# Editing a nanobody against a GSKIP domain-containing protein

The target is a GSKIP domain-containing protein from Mucoromycotina.

Target sequence: MRFGSLSAELDAITREFDYGIVPGSATVFVKDEVNCIGRLDLTLLEGVMIVLEVTDQGYKVTSCSPLCNVDPALSTAQTVQAHLEAPFESMENLLMTISPMFRARFQQALYDKLQSVQAQQQLDTPLFDTTASNDHNPFDELNHWMN

Starting nanobody, numbered sequentially rather than by an antibody scheme: QVQLQESGGGLVQAGGSLRLSCAASGNISSIFIVGWYRQAPGKERELVASIYSFGITVYADSVKGRFTISRDNAKNTVYLQMNSLKPEDTAVYYCAAILSGSRVRNPYGAEGYNYWGQGTQVTVSS

Backbone model:
Amino acid sequence: MRFGSLSAELDAITREFDYGIVPGSATVFVKDEVNCIGRLDLTLLEGVMIVLEVTDQGYKVTSCSPLCNVDPALSTAQTVQAHLEAPFESMENLLMTISPMFRARFQQALYDKLQSVQAQQQLDTPLFDTTASNDHNPFDELNHWMN
Amino acid sequence: QVQLQESGGGLVQAGGSLRLSCAASGNISSIFIVGWYRQAPGKERELVASIYSFGITVYADSVKGRFTISRDNAKNTVYLQMNSLKPEDTAVYYCAAILSGSRVRNPYGAEGYNYWGQGTQVTVSS
Repeated sequence: MRFGSLSAELDAITREFDYGIVPGSATVFVKDEVNCIGRLDLTLLEGVMIVLEVTDQGYKVTSCSPLCNVDPALSTAQTVQAHLEAPFESMENLLMTISPMFRARFQQALYDKLQSVQAQQQLDTPLFDTTASNDHNPFDELNHWMN
Repeated sequence: QVQLQESGGGLVQAGGSLRLSCAASGNISSIFIVGWYRQAPGKERELVASIYSFGITVYADSVKGRFTISRDNAKNTVYLQMNSLKPEDTAVYYCAAILSGSRVRNPYGAEGYNYWGQGTQVTVSS
């Protein structure tokens, strides 16, 4: 348990992953501190509603429901179905495994953090390669590749 | 507040093309999804295509391969390019938006969209 209590862990999940799921969709509906069992539902960006169970053994999906009969909802629902009841050691691993759109959002967030660090380091150290002209900024090139 | 204004509808023969535009104004930095919906007489409003703020697009099966949704951030405009039009595509087309921070459970359902344009008629004659 990352935060020393189930309640703190569940609260953190509803805030930390909002950037990579349908915003505001994470809802806790079970907090059993005595048995260390938490349950919440959320909607993946692909339009798949899932129920998650959080225990001291880890994280797992206990059910899934595609909200529409189109891709990407159908293909992601099939992926979730294949991983029902499979334990994960982190919410990041779980979401990265089942949600291609979460992976894309995670990669973009990582790129944004790298750009911030590299821009800050530009005052102290040279760029890591042949920084091109203004029209060939390495940070712009990285963003282009991630699209 | 966000305002949406559709344009580009009209009458076209089967097999033809149209491009719809959805111009957004107001607090546009908070837009998370822009969707195109359509409603034919006597039918429910249905999703046609949507585009997320991070660029991923989704299409209804009935339009996949024929329609393309795109965004011009400089003009704050989302486009729907409609090719190979069929009489079955005849409908009023609506642009709609979901904002960041909205409590939305279903990104494909019209009930989750808080902001709607007035609609533009597309008529495809045989």

None of these binders has been made or tested, so every structure and outcome here is a computed prediction.

## Step 1: Phe54Trp

Phe54Trp enlarges an aromatic side chain in the binder's CDR2, and predicted binding is greatly reduced. The original phenylalanine rests against target Leu45, in a loop, and target Arg105, in a helix. The variant cannot be placed reliably, so there are no new contacts to explain the loss. The larger ring may be hard to accommodate in this particular sequence. The starting design remains the incumbent, the best so far.

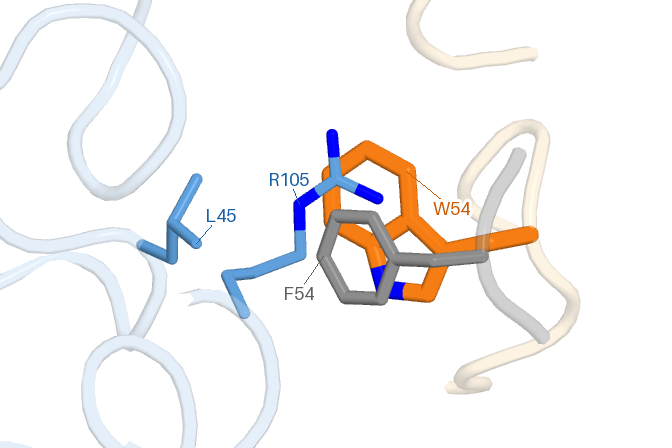
Phe54Trp beside target Leu45 and Arg105, with the old side chain in gray, the new one in orange and target residues in blue. These views use one predicted model apiece and draw its polar contacts as dashes; some don't hold up in repeat predictions, and the text doesn't count them.

## Step 2: Val58Phe, Val104Asp and Arg105Asn

With Val58Phe in CDR2 and Val104Asp and Arg105Asn in CDR3, the design ranks lower and is set aside. In the incumbent, Val58 touches target Pro72 and Val104 touches target Val22. Binder Arg105 forms a salt bridge with target Asp41 and hydrogen bonds to Thr27 and, through its own backbone, Thr43. The variant has no dependable pose. Asparagine cannot replace the positive charge facing Asp41, which is a plausible cost, but any of the edits could contribute.

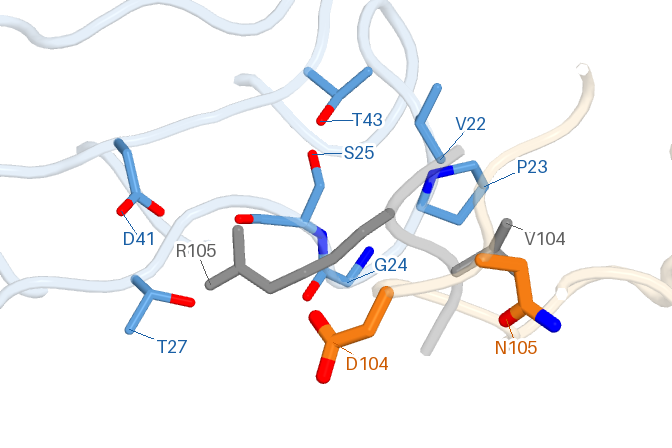
Arg105Asn and Val104Asp laid onto the earlier pose, near target Val22, Thr27, Asp41 and Thr43.

## Step 3: Pro107Trp

Pro107Trp, in CDR3, makes predicted affinity fall sharply. The binder's compact proline sits against target Val22 and Gly47, whereas the variant finds no convincing fit. Tryptophan may be too bulky here, and it also removes proline's restraint on the backbone. Proline stays.

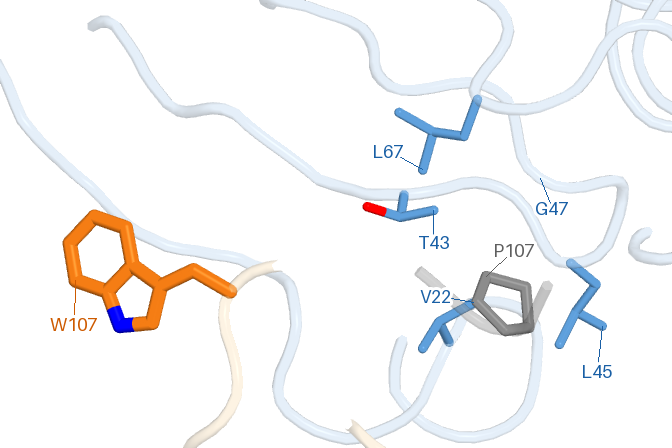
Pro107Trp laid onto the earlier pose, near target Val22, Leu45 and Gly47.

## Step 4: Tyr108Phe

Tyr108Phe removes a hydroxyl from CDR3, and predicted binding is improved. The tyrosine hydrogen bonds to the backbone of target Glu46 and lies against Glu46, Gly47, Cys68 and Ala73. Phenylalanine gives up that bond and trades Ala73 for Val70, suggesting that nonpolar ring packing matters more here than the polar link.

Elsewhere, binder Asn106 gains a hydrogen bond to the backbone of target Leu67. Less favorably, binder Phe32 leaves target Leu45, and binder Asp61 approaches the similarly charged target Asp71. This variant becomes the incumbent.

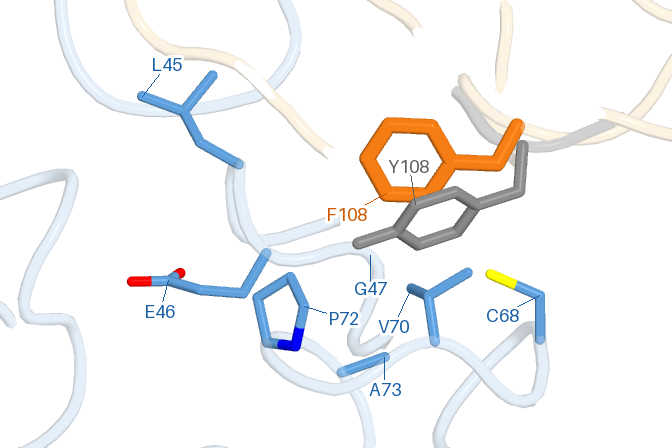
Tyr108Phe among target Glu46, Gly47, Cys68, Val70 and Ala73.

## Step 5: Tyr52Phe, Ser102Thr and Phe108Leu

Combining Tyr52Phe in CDR2 with Ser102Thr and Phe108Leu in CDR3 gives a design that scores far below the incumbent. Binder Tyr52 leans on target Leu45 and hydrogen bonds to its backbone, while binder Ser102 only grazes target Pro23 and Gly24. No reliable complex emerges after the edits. Losing the hydroxyl at 52 or the flat ring at 108 could be responsible, but the effects cannot be separated. None of the edits is kept.

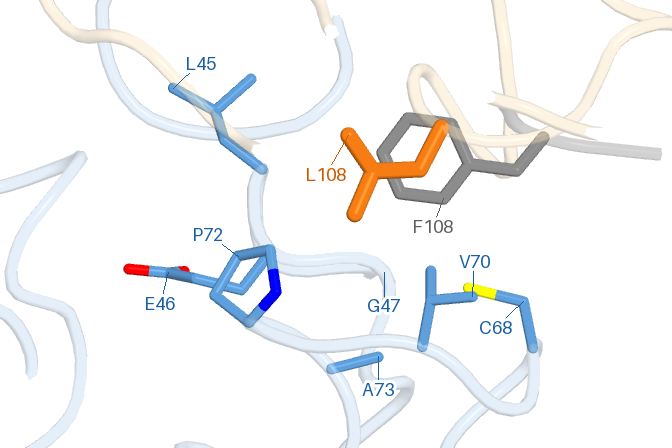
Phe108Leu near target Glu46, Gly47, Cys68 and Val70.

## Step 6: Tyr52Pro, Phe54Met and Ile56Gly

Tyr52Pro, Phe54Met and Ile56Gly remodel CDR2, and the result is expected to be a much weaker binder. The original side chains together cover target Leu45, Arg105 and Met101, and the variant's placement is uncertain. Removing both rings and the isoleucine probably strips away packing surface, while proline and glycine may also reshape the loop. The incumbent stands.

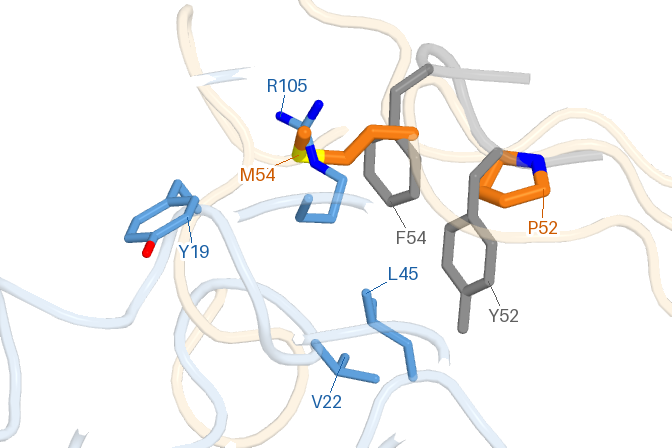
Phe54Met and Tyr52Pro laid onto the earlier pose, near target Tyr19, Val22, Leu45 and Arg105.

## Step 7: Phe54Val

Phe54Val shortens the CDR2 side chain, and the design ranks far lower. It has no trustworthy pose, but valine is probably too short to span target Leu45 and Arg105 as the ring does. Hydrophobic character alone seems insufficient, and the edit is dropped.

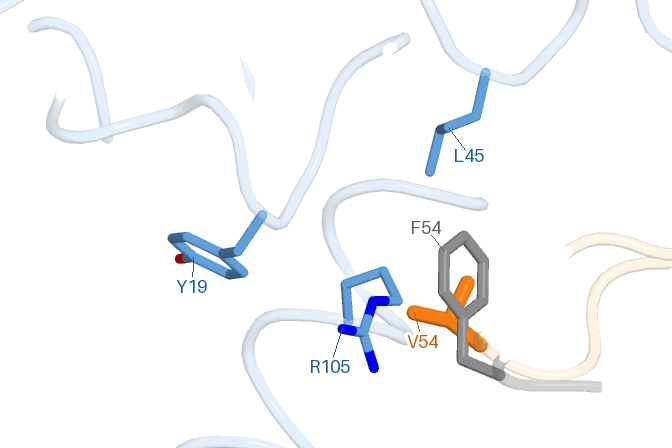
Phe54Val laid onto the earlier pose, near target Tyr19, Leu45 and Arg105.

## Step 8: Phe108His

With Phe108His in CDR3, predicted affinity falls steeply. Histidine still touches target Cys68 and Val70 and restores a hydrogen bond to the Glu46 backbone, but it loses the packing against Glu46 and Gly47. Binder Phe32 also regains target Leu45. Both tyrosine and histidine make the backbone bond and both rank below phenylalanine, which suggests that this patch prefers a nonpolar ring. Phe108 is retained.

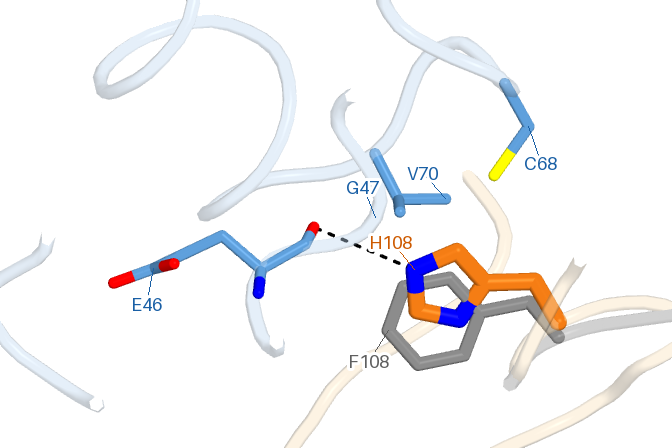
Phe108His near target Glu46, Gly47, Cys68 and Val70, with the old binder laid onto the new pose.

## Step 9: Ile56Pro

Ile56Pro puts a proline into CDR2, and the design scores above the incumbent. Like isoleucine, proline rests on target Met101. Around it, binder Tyr52 now reaches Met101 too and binder Phe32 returns to target Leu45, although binder Asn106 loses its hydrogen bond to target Leu67. Proline restricts backbone rotation, so it may hold the loop in a shape that suits this surface. The edit is carried forward alongside Tyr108Phe.

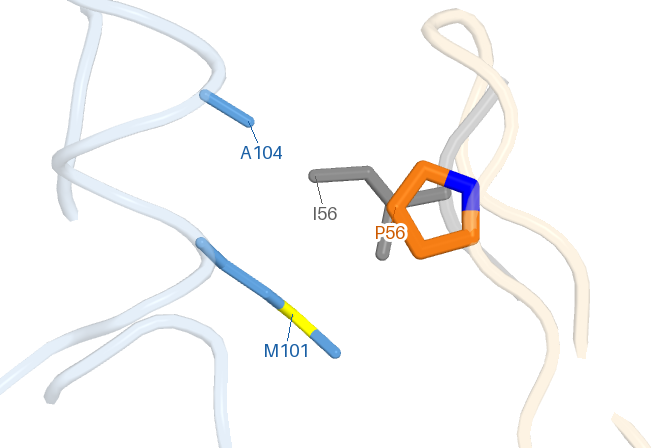
Ile56Pro beside target Met101 and Ala104.

## Step 10: Tyr59Arg

Tyr59Arg adds a positive charge to CDR2, and predicted binding is strongly reduced. Tyrosine only brushes target Val70, and arginine makes similarly faint contact with Val70 and Asp71. Binder Val104 loses target Val22, while the like-charge pairing of binder Asp61 with target Asp71 disappears. These mixed changes do not explain so large a drop. Tyr59 stays.

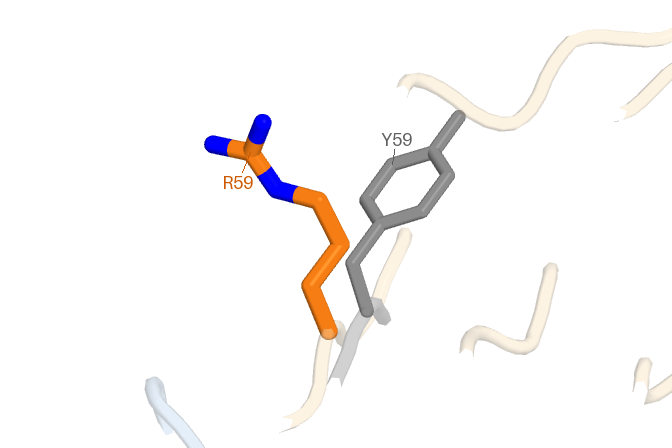
Tyr59Arg, with no target residue close enough to be drawn.

## Step 11: Phe32Val

The CDR1 edit Phe32Val is expected to give a weaker binder. Phenylalanine reaches both target Pro23 and Leu45, whereas valine reaches only Pro23, and binder Tyr52 also loses target Met101. The smaller side chain probably covers this nonpolar surface less fully. The incumbent keeps its ring.

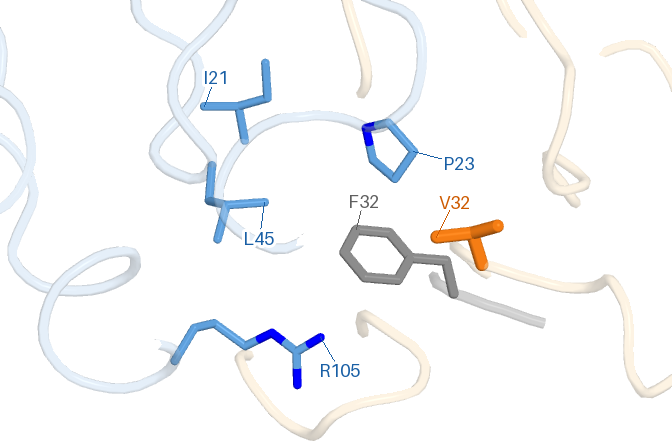
Phe32Val near target Ile21, Pro23, Leu45 and Arg105.

## Step 12: Tyr52Trp

After Tyr52Trp in CDR2, the design scores far below the incumbent and is discarded. Tyrosine fits against target Leu45 and Met101 while hydrogen bonding to the Leu45 backbone. The variant cannot be positioned with confidence. Tryptophan is wider and carries its hydrogen bond donor in a different place, so it may be unable to pack and bond at the same time.

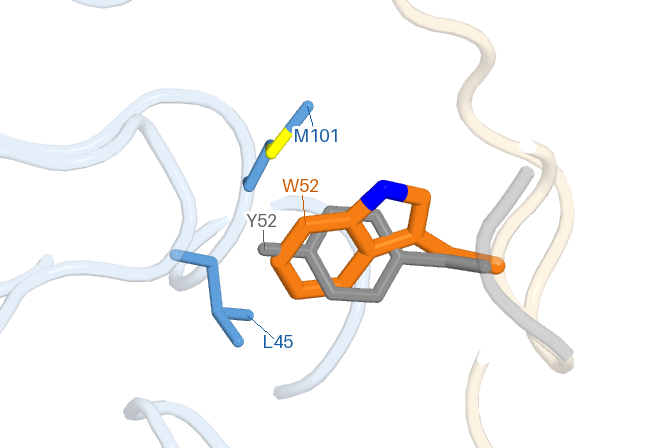
Tyr52Trp beside target Leu45 and Met101.

## Step 13: Phe54Glu

Phe54Glu brings an acid into CDR2, and predicted affinity falls a long way. Glutamate might look like a partner for target Arg105, but no credible pose supports that pairing. The incumbent's ring lies against both this arginine and target Leu45, so the site seems to need a broad packing face more than an opposite charge. The edit is not kept.

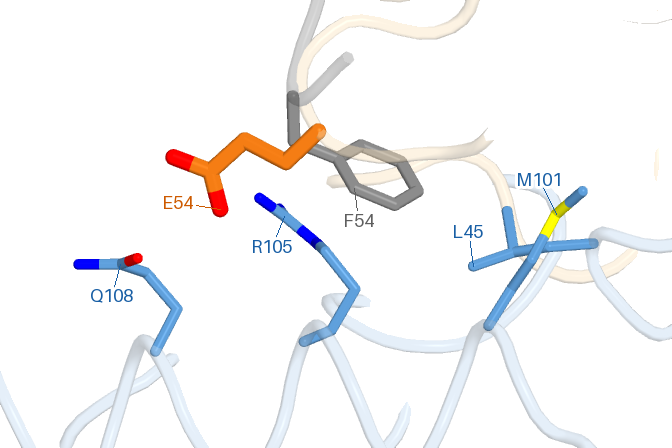
Phe54Glu laid onto the earlier pose, near target Leu45, Met101, Arg105 and Gln108.

## Step 14: Ile33Leu, Phe54Trp and Arg105Lys

With Ile33Leu in CDR1, Phe54Trp in CDR2 and Arg105Lys in CDR3, the design ranks higher. Binder residue 33 has no lasting target contact in either form, and Trp54 takes over the packing against target Leu45 and Arg105. Binder Lys105 preserves the salt bridge to target Asp41 and the backbone hydrogen bond to Thr43. Compared with the incumbent's arginine, it adds packing against target Met49, a hydrogen bond to the Ser25 backbone, and a bond to Thr27 like that in the starting design.

Elsewhere, binder Phe32 gains target Val22, while binder Tyr52, Val104 and Phe108 lose target Met101, Val22 and Val70, respectively. Lysine's extra contacts are an attractive explanation, but no edit is isolated. Phe54Trp alone ranks far lower in step 1, so its effect appears to depend on the surrounding sequence. All three edits enter the incumbent.

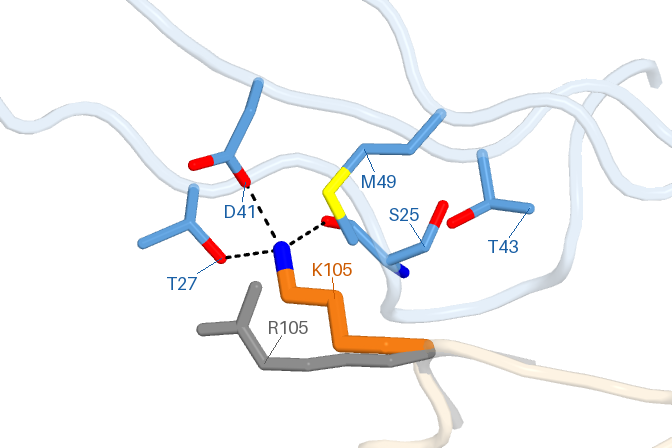
Arg105Lys among target Ser25, Thr27, Asp41, Thr43 and Met49.

## Step 15: Gly112Ser

Gly112Ser adds a small side chain in CDR3, and predicted binding is reduced. Neither residue holds a contact with the target, yet target Val22 switches partners from binder Phe32 to Val104. Glycine allows backbone angles that serine disfavors, so an indirect change in loop shape is possible. Glycine is retained.

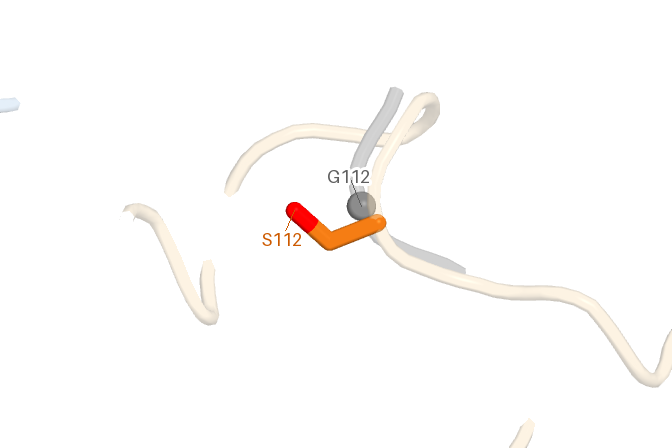
Gly112Ser, with no target residue near enough to show.

## Step 16: Asn114Ser

Asn114Ser, also in CDR3, leaves predicted binding essentially unchanged. Neither side chain engages the target steadily, which fits a position that tolerates a swap between small polar residues. The incumbent stays as it is.

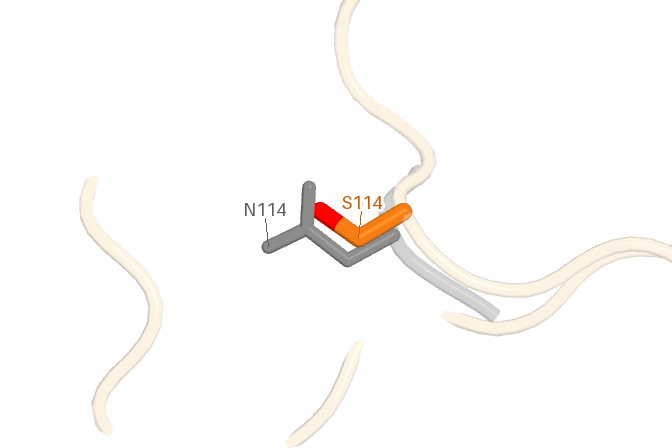
Asn114Ser, with no target residue within drawing range.

## Step 17: Pro107Glu

With Pro107Glu in CDR3, the design ranks far lower and is rejected. Proline nestles against target Val22, while the variant has no well-defined placement. Glutamate would bring a charge to a nonpolar contact and loosen the backbone. Taken with the tryptophan result, this suggests that the position needs proline's compactness or rigidity.

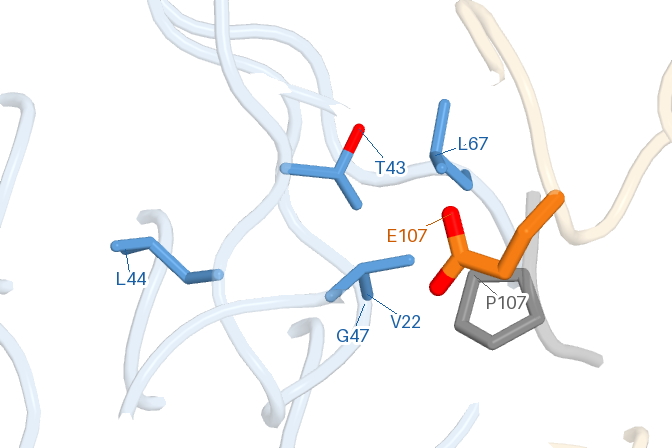
Pro107Glu near target Val22, Thr43, Gly47 and Leu67.

## The best design

The incumbent from step 14 is the best overall and ranks far higher than the start, with a confidently predicted interface. It carries Ile33Leu, Phe54Trp, Ile56Pro, Arg105Lys and Tyr108Phe.

Final sequence: QVQLQESGGGLVQAGGSLRLSCAASGNISSIFLVGWYRQAPGKERELVASIYSWGPTVYADSVKGRFTISRDNAKNTVYLQMNSLKPEDTAVYYCAAILSGSRVKNPFGAEGYNYWGQGTQVTVSS

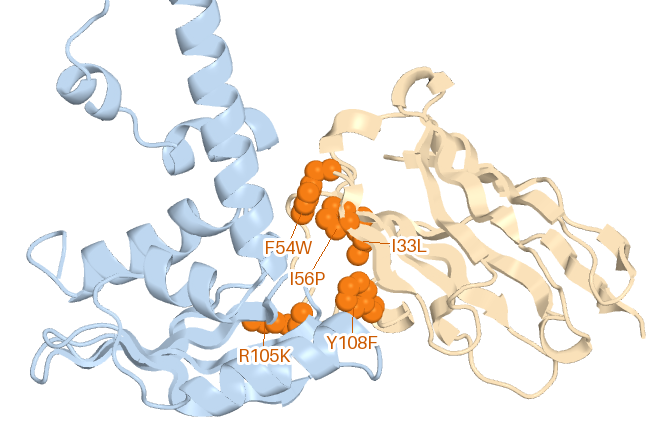
The whole final complex, with the target in pale blue, the binder in pale orange and side chains that differ from the start as orange spheres.

## What this target wants from a binder

The predictions favor aromatic and compact nonpolar side chains around target Leu45. In the binder's CDR2, that means tyrosine at 52 to pack against Leu45 and bond to its backbone, a ring at 54 against target Leu45 and Arg105, and proline at 56 against target Met101. Phenylalanine serves at 54, while tryptophan is favored only in the company of other edits. In CDR1, Phe32 covers target Val22 and Pro23.

In CDR3, the favored designs have proline at 107 against target Val22 and phenylalanine at 108 against target Glu46, Gly47 and Cys68. Polar anchoring comes from a positive residue at binder 105, lysine in the best design, facing target Asp41, and from binder Asn106 bonding to the backbone of target Leu67. Framework Lys64 also pairs with target Asp71, though no edit tests it.

The predictions argue against valine at binder 32 or 54, an acid at 54, tryptophan at 52, a more polar ring at 108, and a bulky or acidic replacement for Pro107. They also disfavor Tyr59Arg and Gly112Ser, so a position with little direct contact is not necessarily free to change.